# Mutating a helical minibinder against GlnQ

The target is GlnQ, the ATP-binding protein of a glutamine transporter from Bacillota.

Target sequence: MNIEVLNIIKQYGNRVVLNIDKFNFKQAGIYIILGLNGSGKSTFLECIAGVNRVNSGSIKYDDEGFEDAKDKISMLLQKPYIFNTSVKENIIKGLLFKEKRWEELLQKYSFYIKDFDMEKLMDKNAKTLSGGEKAKTALLRVAMLETKITLLDEPTASMDLESTLVAEKLIKSMCLNGRIVIMITHDLYQAKRIADYVLYMDKGKIIEYGDKVQFFTNPSNEKLKMWLNADCIK

The site runs from target residues Tyr12 and Arg15, past Glu46 and Val51, to a loop bearing Leu77, Tyr81, Phe83 and Asn84, and on to Lys93 and Phe97. The binder is a 75-residue minibinder that meets this surface with two helices.

Starting binder: SVEEKLQKALDNYLSELEELRKQFDSIRELYFDTGEIDEQEFEERMNRTSFYLNEVNQFLANTQRGIIEDWLESQ

Predicted structure:
């Protein structure tokens, strides 16, 4: 799957929030988007997801527009919607039942459900869950859609460290077989653990990008170098 | 019964719609009445709430489909 971003502008009145000349998500894997609040990260992800619309330019998905590609794309917003029904129903009823049965998918993902300590919660009403438990439910739901493109806005922010590590294993599984995961996080250590590629955004632009090794060991942008040195000293 | 299951699904759907309606009303109030959010925040929250509405609609459709399929298999 190839996502091509060309000359996109997103603005509100006179305020430009995105201004990206060109970028391609060509390789399968996990792309981590880093940057400060207000850098345009969530707006960019939401434009790729079709939740928001650019004012000009284009986003193509294997040379198709969004309407032709939308069944290949899934999105986990920062505050996911939780349905007023059981945890199990939340995980399975958001699925497209094309070629797959929900029983087979539950079995396939049973290890993650167990390691999240969610087995005993499956019959409980999901509205009663803690924020971290809701995040696990929503992440499992998105993972089980098994779309070619998965977009995750801070999917582990509400989780403790142990649960975050389980979620990272699940997220890594979501890019197998030529699939793409694009994920926003503020956690540099998480990015180091799971990224294949990293993008650094500032003021609506992609300032630097590369594979994980190049990005963290040999960045070229001075502002990025200073930011990485300050956080990585720990 | 199948009718009871379909009615429960519909009642849950209507409750979810009412929650989303309140979210739309709150967002409009914050922008038009109080001015607490700017144009960008208004549009982003409206778009995200619209995305949730689409998810609720799809969830109901899948639930109704599942109930009807289970009933047909039991005949």

All structures here are computer models, and all effects on binding are predicted from them rather than measured. Each trial makes one mutation in the running best, initially the starting binder.

## Trial 1: p.Tyr52Thr

This mutation in helix 2 is expected to reduce affinity sharply. The original tyrosine rests against target Leu77 and Tyr81 and hydrogen-bonds to the backbone of Lys79. With threonine, no reliable binding arrangement emerges. Threonine keeps a hydroxyl, but probably lacks the reach and broad surface to replace the ring. Tyr52 stays.

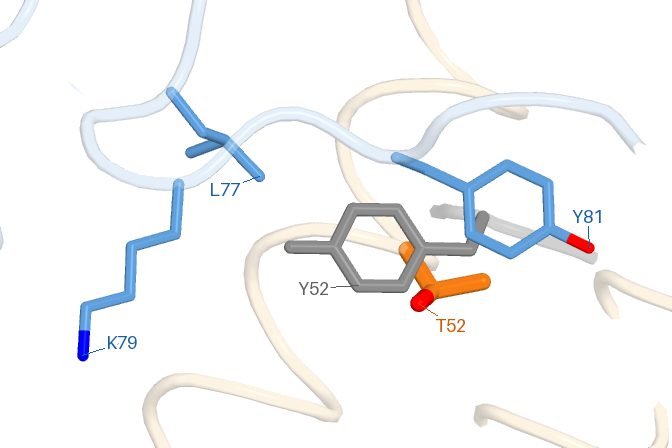
Binder p.Tyr52Thr beside target Leu77, Lys79 and Tyr81, with the old side chain gray, the new one orange and target residues blue. Here and below, any dashes link polar atoms that lie close in one sampled model; some don't hold up in repeat predictions, and the text doesn't count them.

## Trial 2: p.Leu60Tyr

Tyrosine at this helix 2 position is expected to enhance affinity. Neither side chain makes a lasting contact with the target. Elsewhere, binder Glu44 gains packing and a hydrogen bond with target Tyr12, though it also nears the like-charged target Glu46, and binder Glu39 leaves Tyr12. The benefit may be indirect, and the contacts do not settle its cause. This variant becomes the running best.

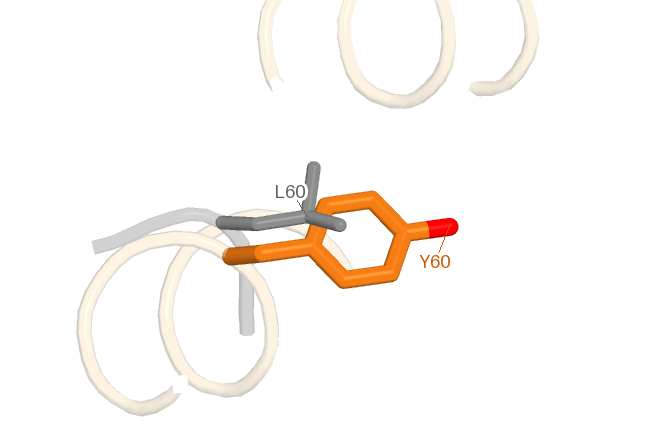
Binder p.Leu60Tyr, with no target residue near enough to draw.

## Trial 3: p.Asn12Gly

Predicted affinity is essentially unchanged by glycine at this helix 1 position. Binder Asn12 only grazes target Asn84, and glycine has no persistent contact, so there seems little to lose. The running best keeps Asn12.

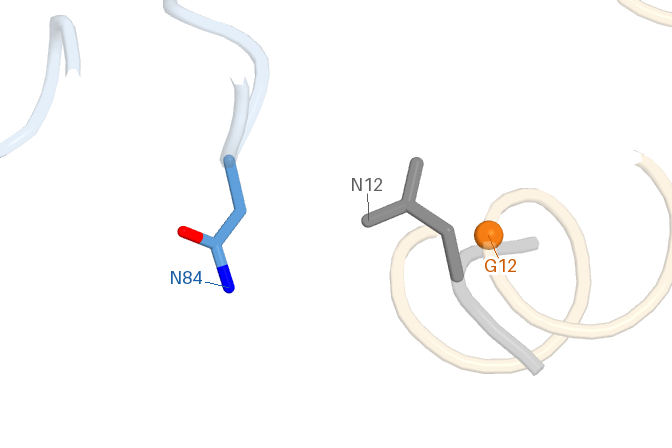
Binder p.Asn12Gly near target Asn84.

## Trial 4: p.Arg65Ala

Trimming this helix 2 arginine is expected to leave affinity about the same. Its packing against target Phe97 disappears with alanine, which suggests that this contact contributes little. The mutation is not kept.

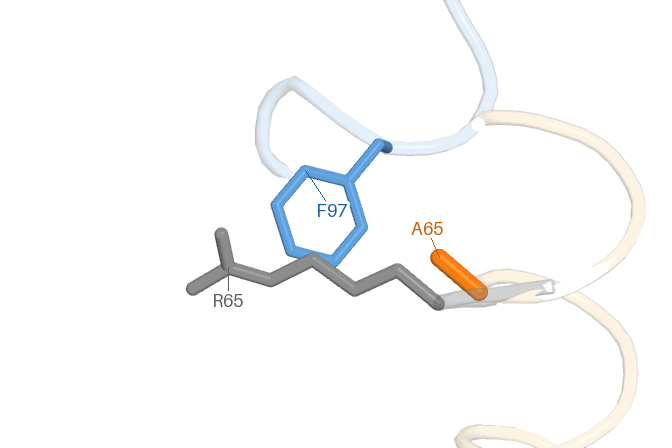
Binder p.Arg65Ala near target Phe97.

## Trial 5: p.Glu43Asn

No appreciable change in affinity is expected from this helix 2 mutation. Asparagine lies against target Tyr12 as glutamate does, so the charge appears dispensable. Binder Glu39 and Gln40 pick up packing with target Tyr12 and Val17, respectively, while binder Glu16 loses it with target Phe83. Glu43 is retained.

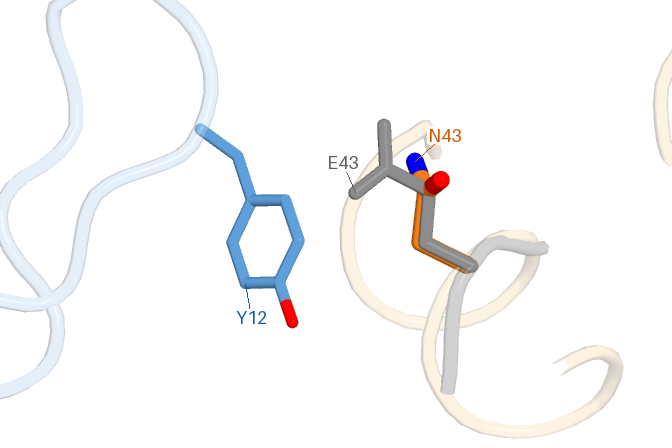
Binder p.Glu43Asn beside target Tyr12.

## Trial 6: p.Glu43Leu

Leucine at the same position is expected to have little effect on affinity. It too leans on target Tyr12. Acidic, neutral polar and hydrophobic side chains all seem to supply enough surface for that ring, and the running best stands.

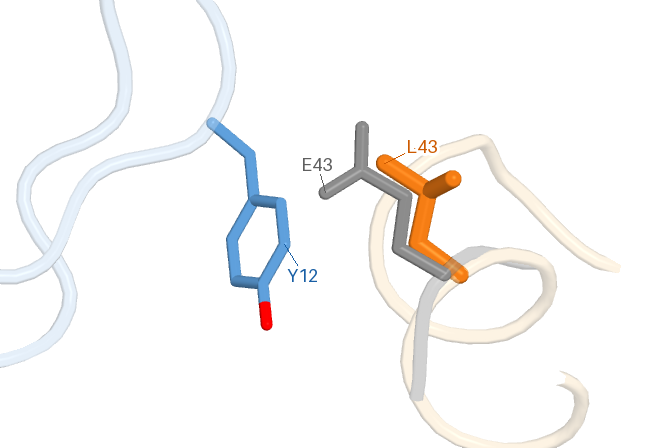
Binder p.Glu43Leu beside target Tyr12.

## Trial 7: p.Glu16Leu

A large reduction in affinity is expected with leucine here in helix 1. Binder Glu16 packs against target Tyr81 and Phe83 and hydrogen-bonds to Tyr81 and the Asn84 backbone. The variant cannot be placed on the target with confidence. Leucine could cover aromatic rings, but its side chain cannot form hydrogen bonds, the likely reason for the loss. It is discarded.

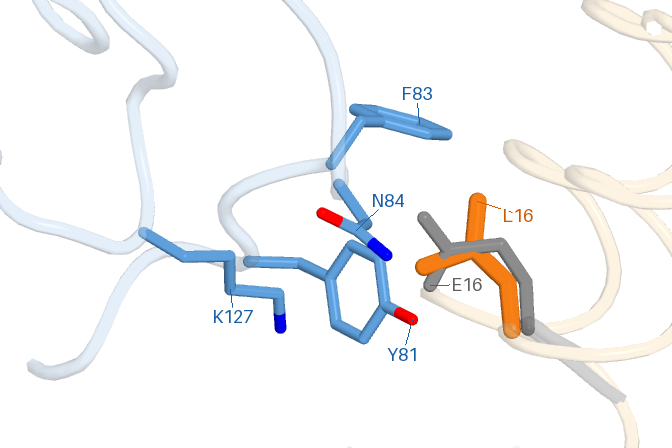
Binder p.Glu16Leu, overlaid on the earlier design's pose, with target Tyr81, Phe83, Asn84 and Lys127.

## Trial 8: p.Glu39Asp

Shortening this helix 2 acid is expected to be neutral for affinity. Glutamate brushes target Tyr12 and Gly13, and aspartate brushes only Tyr12. Shifts elsewhere, including a salt bridge between binder Glu43 and target Lys10, bring no net predicted benefit. Glu39 remains.

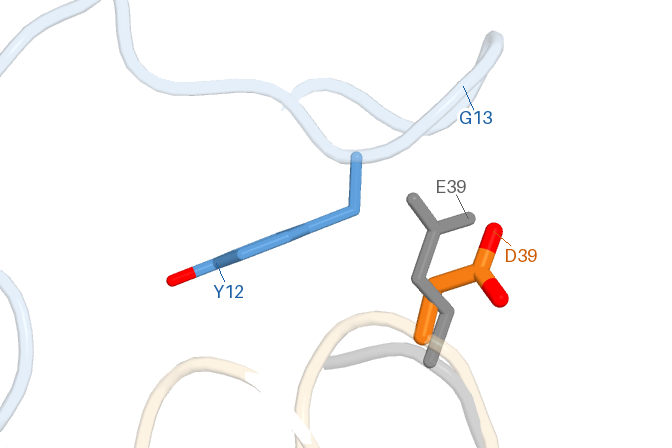
Binder p.Glu39Asp near target Tyr12 and Gly13.

## Trial 9: p.Phe59Met

With methionine at this helix 2 position, expected affinity holds steady. Like phenylalanine, it fits against target Phe83 and Lys93. A flexible nonpolar chain can apparently stand in for the ring, but the running best keeps Phe59.

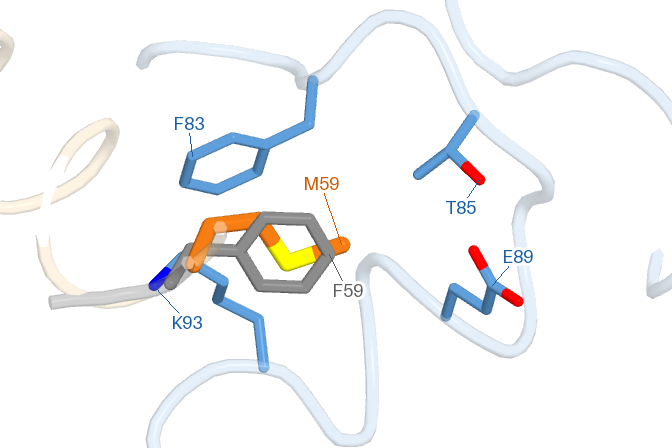
Binder p.Phe59Met among target Phe83, Thr85, Glu89 and Lys93.

## Trial 10: p.Asp38Gln

This mutation in the binder's loop is expected neither to enhance nor to reduce affinity. Aspartate forms a salt bridge with target Arg15, whereas glutamine makes no stable contact; binder Glu39 regains packing with target Tyr12. The bridge may be worth little because water competes for such charges. Asp38 stays.

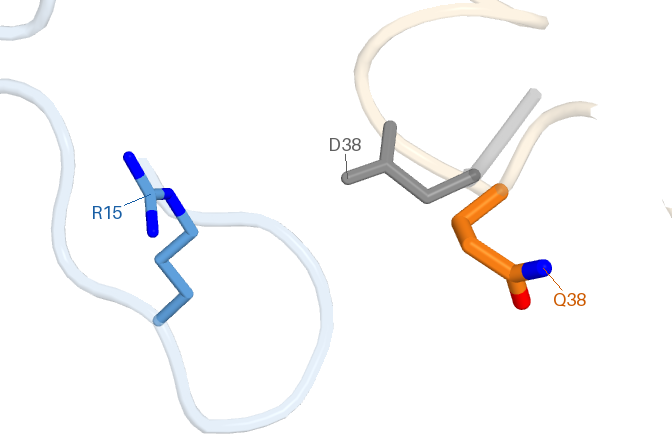
Binder p.Asp38Gln near target Arg15.

## Trial 11: p.Phe59His

Histidine is expected to reduce affinity greatly. Where phenylalanine sits against target Phe83 and Lys93, this variant yields no dependable complex. Given the tolerance for methionine, the position probably needs nonpolar surface more than a ring, and histidine is smaller and more polar than phenylalanine. The mutation is dropped.

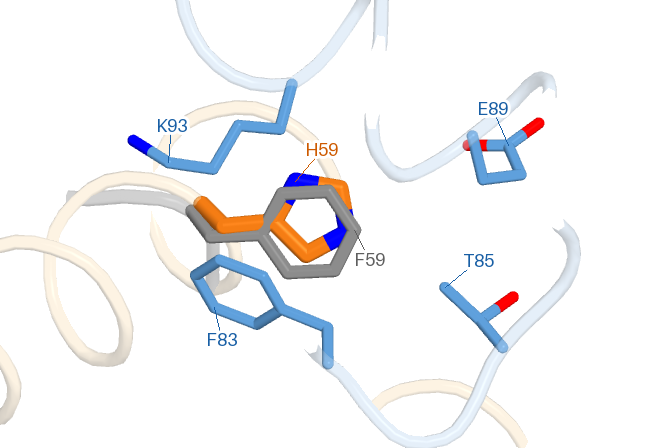
Binder p.Phe59His, overlaid on the earlier design's pose, with target Phe83, Thr85, Glu89 and Lys93.

## Trial 12: p.Arg65Met

Expected affinity hardly moves with this mutation. Methionine preserves the packing against target Phe97, alongside minor rearrangements elsewhere. As alanine performs similarly, the position seems indifferent to both charge and size. The running best is unchanged.

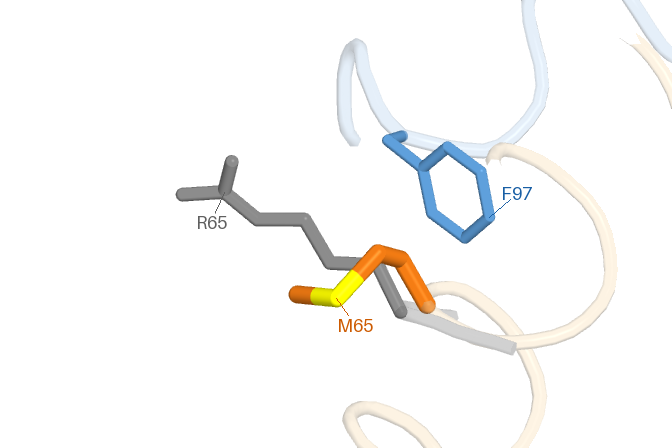
Binder p.Arg65Met beside target Phe97.

## Trial 13: p.Glu16Asp

The shorter acid is expected to enhance affinity. Aspartate keeps glutamate's hydrogen bonds and packing, and adds a backbone hydrogen bond with target Tyr81, packing against Asn84 and a salt bridge with Lys127. Its helix 1 neighbors join in: binder Asn12 and Ser15 now hydrogen-bond to target Asn84, and binder Glu19 to target Tyr81.

A plausible reading is that the shorter side chain lets the helix settle closer while preserving the carboxylate that leucine lacks. Asp16 joins Tyr60 in the running best.

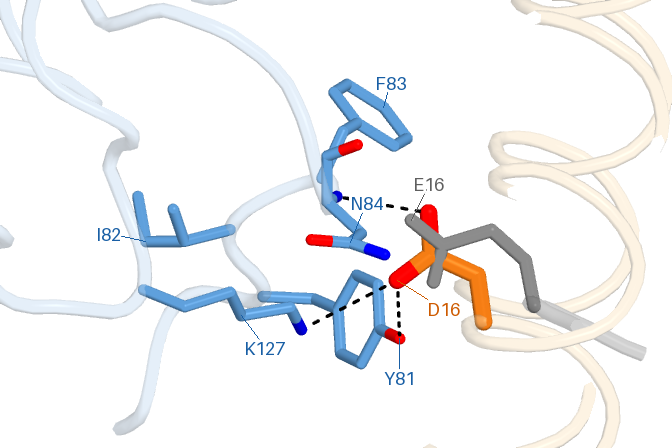
Binder p.Glu16Asp with target Tyr81, Ile82, Phe83, Asn84 and Lys127.

## Trial 14: p.Phe59Glu

Placing an acid here is expected to reduce affinity. Phenylalanine now contacts target Phe83, Thr85, Glu89 and Lys93. Glutamate keeps Phe83 and Lys93 and forms a salt bridge with the lysine, but loses Thr85 and Glu89. Binder Asp16 also loses its backbone hydrogen bond with target Tyr81, while binder Tyr52 gains a bond to that residue's backbone.

The salt bridge apparently cannot repay the lost nonpolar surface, and the nearby target Glu89 may repel the new charge. The contacts leave unexplained why the predicted loss is milder than with histidine. Phe59 is retained.

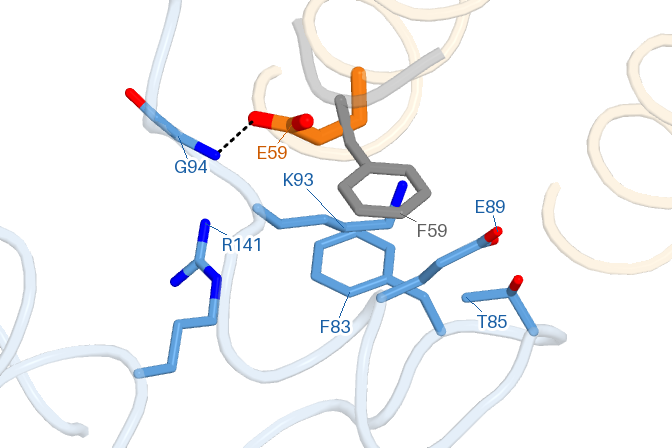
Binder p.Phe59Glu among target Phe83, Thr85, Glu89, Lys93 and Gly94.

## Trial 15: p.Asn12Gln

Lengthening this amide is expected to make no real difference to affinity. Glutamine keeps asparagine's hydrogen bond to the backbone of target Asn84 and adds packing against that residue, seemingly too little to matter. Asn12 stays.

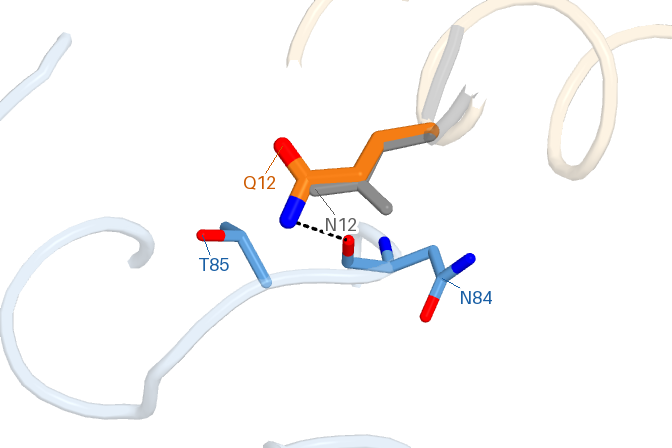
Binder p.Asn12Gln beside target Asn84 and Thr85.

## The resulting design

The best design overall carries p.Leu60Tyr and p.Glu16Asp. It is expected to bind far more strongly than the starting binder, and its interface is modelled with confidence.

Final binder: SVEEKLQKALDNYLSDLEELRKQFDSIRELYFDTGEIDEQEFEERMNRTSFYLNEVNQFYANTQRGIIEDWLESQ

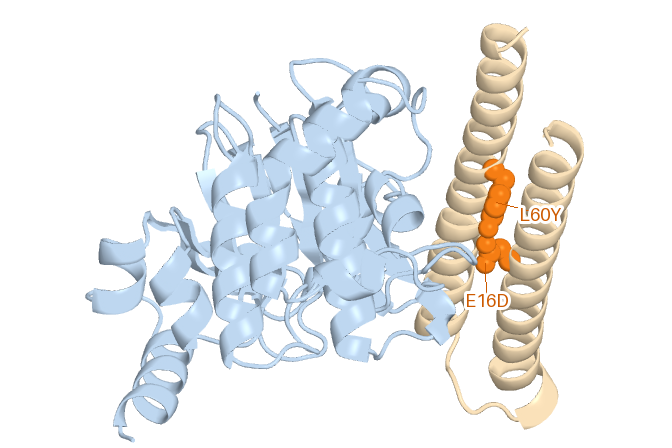
The whole final complex, with the target pale blue, the binder pale orange and the side chains at binder positions 16 and 60 as orange spheres.

## What GlnQ wants from a binder

The predictions favor a firm hold on the target loop around Tyr81, Phe83 and Asn84, carried by binder positions 16, 52 and 59. At 16, they favor a short acid that hydrogen-bonds to the loop and pairs with target Lys127. At 52, they favor tyrosine, which combines broad packing with a hydrogen bond to the target backbone. At 59, they favor a sizable nonpolar side chain, phenylalanine or methionine, against target Phe83 and Lys93. Tyrosine is also preferred to leucine at 60, although it lies off the interface.

Binder positions 12, 38, 39, 43 and 65 tolerate the substitutions tried, with no predicted gain. Binder Asn47, Arg48 and Phe51 contact the middle of the site but remain untested. The predictions argue against leucine at 16, shrinking Tyr52 to threonine, and polar or charged residues at 59, even one that offers a salt bridge.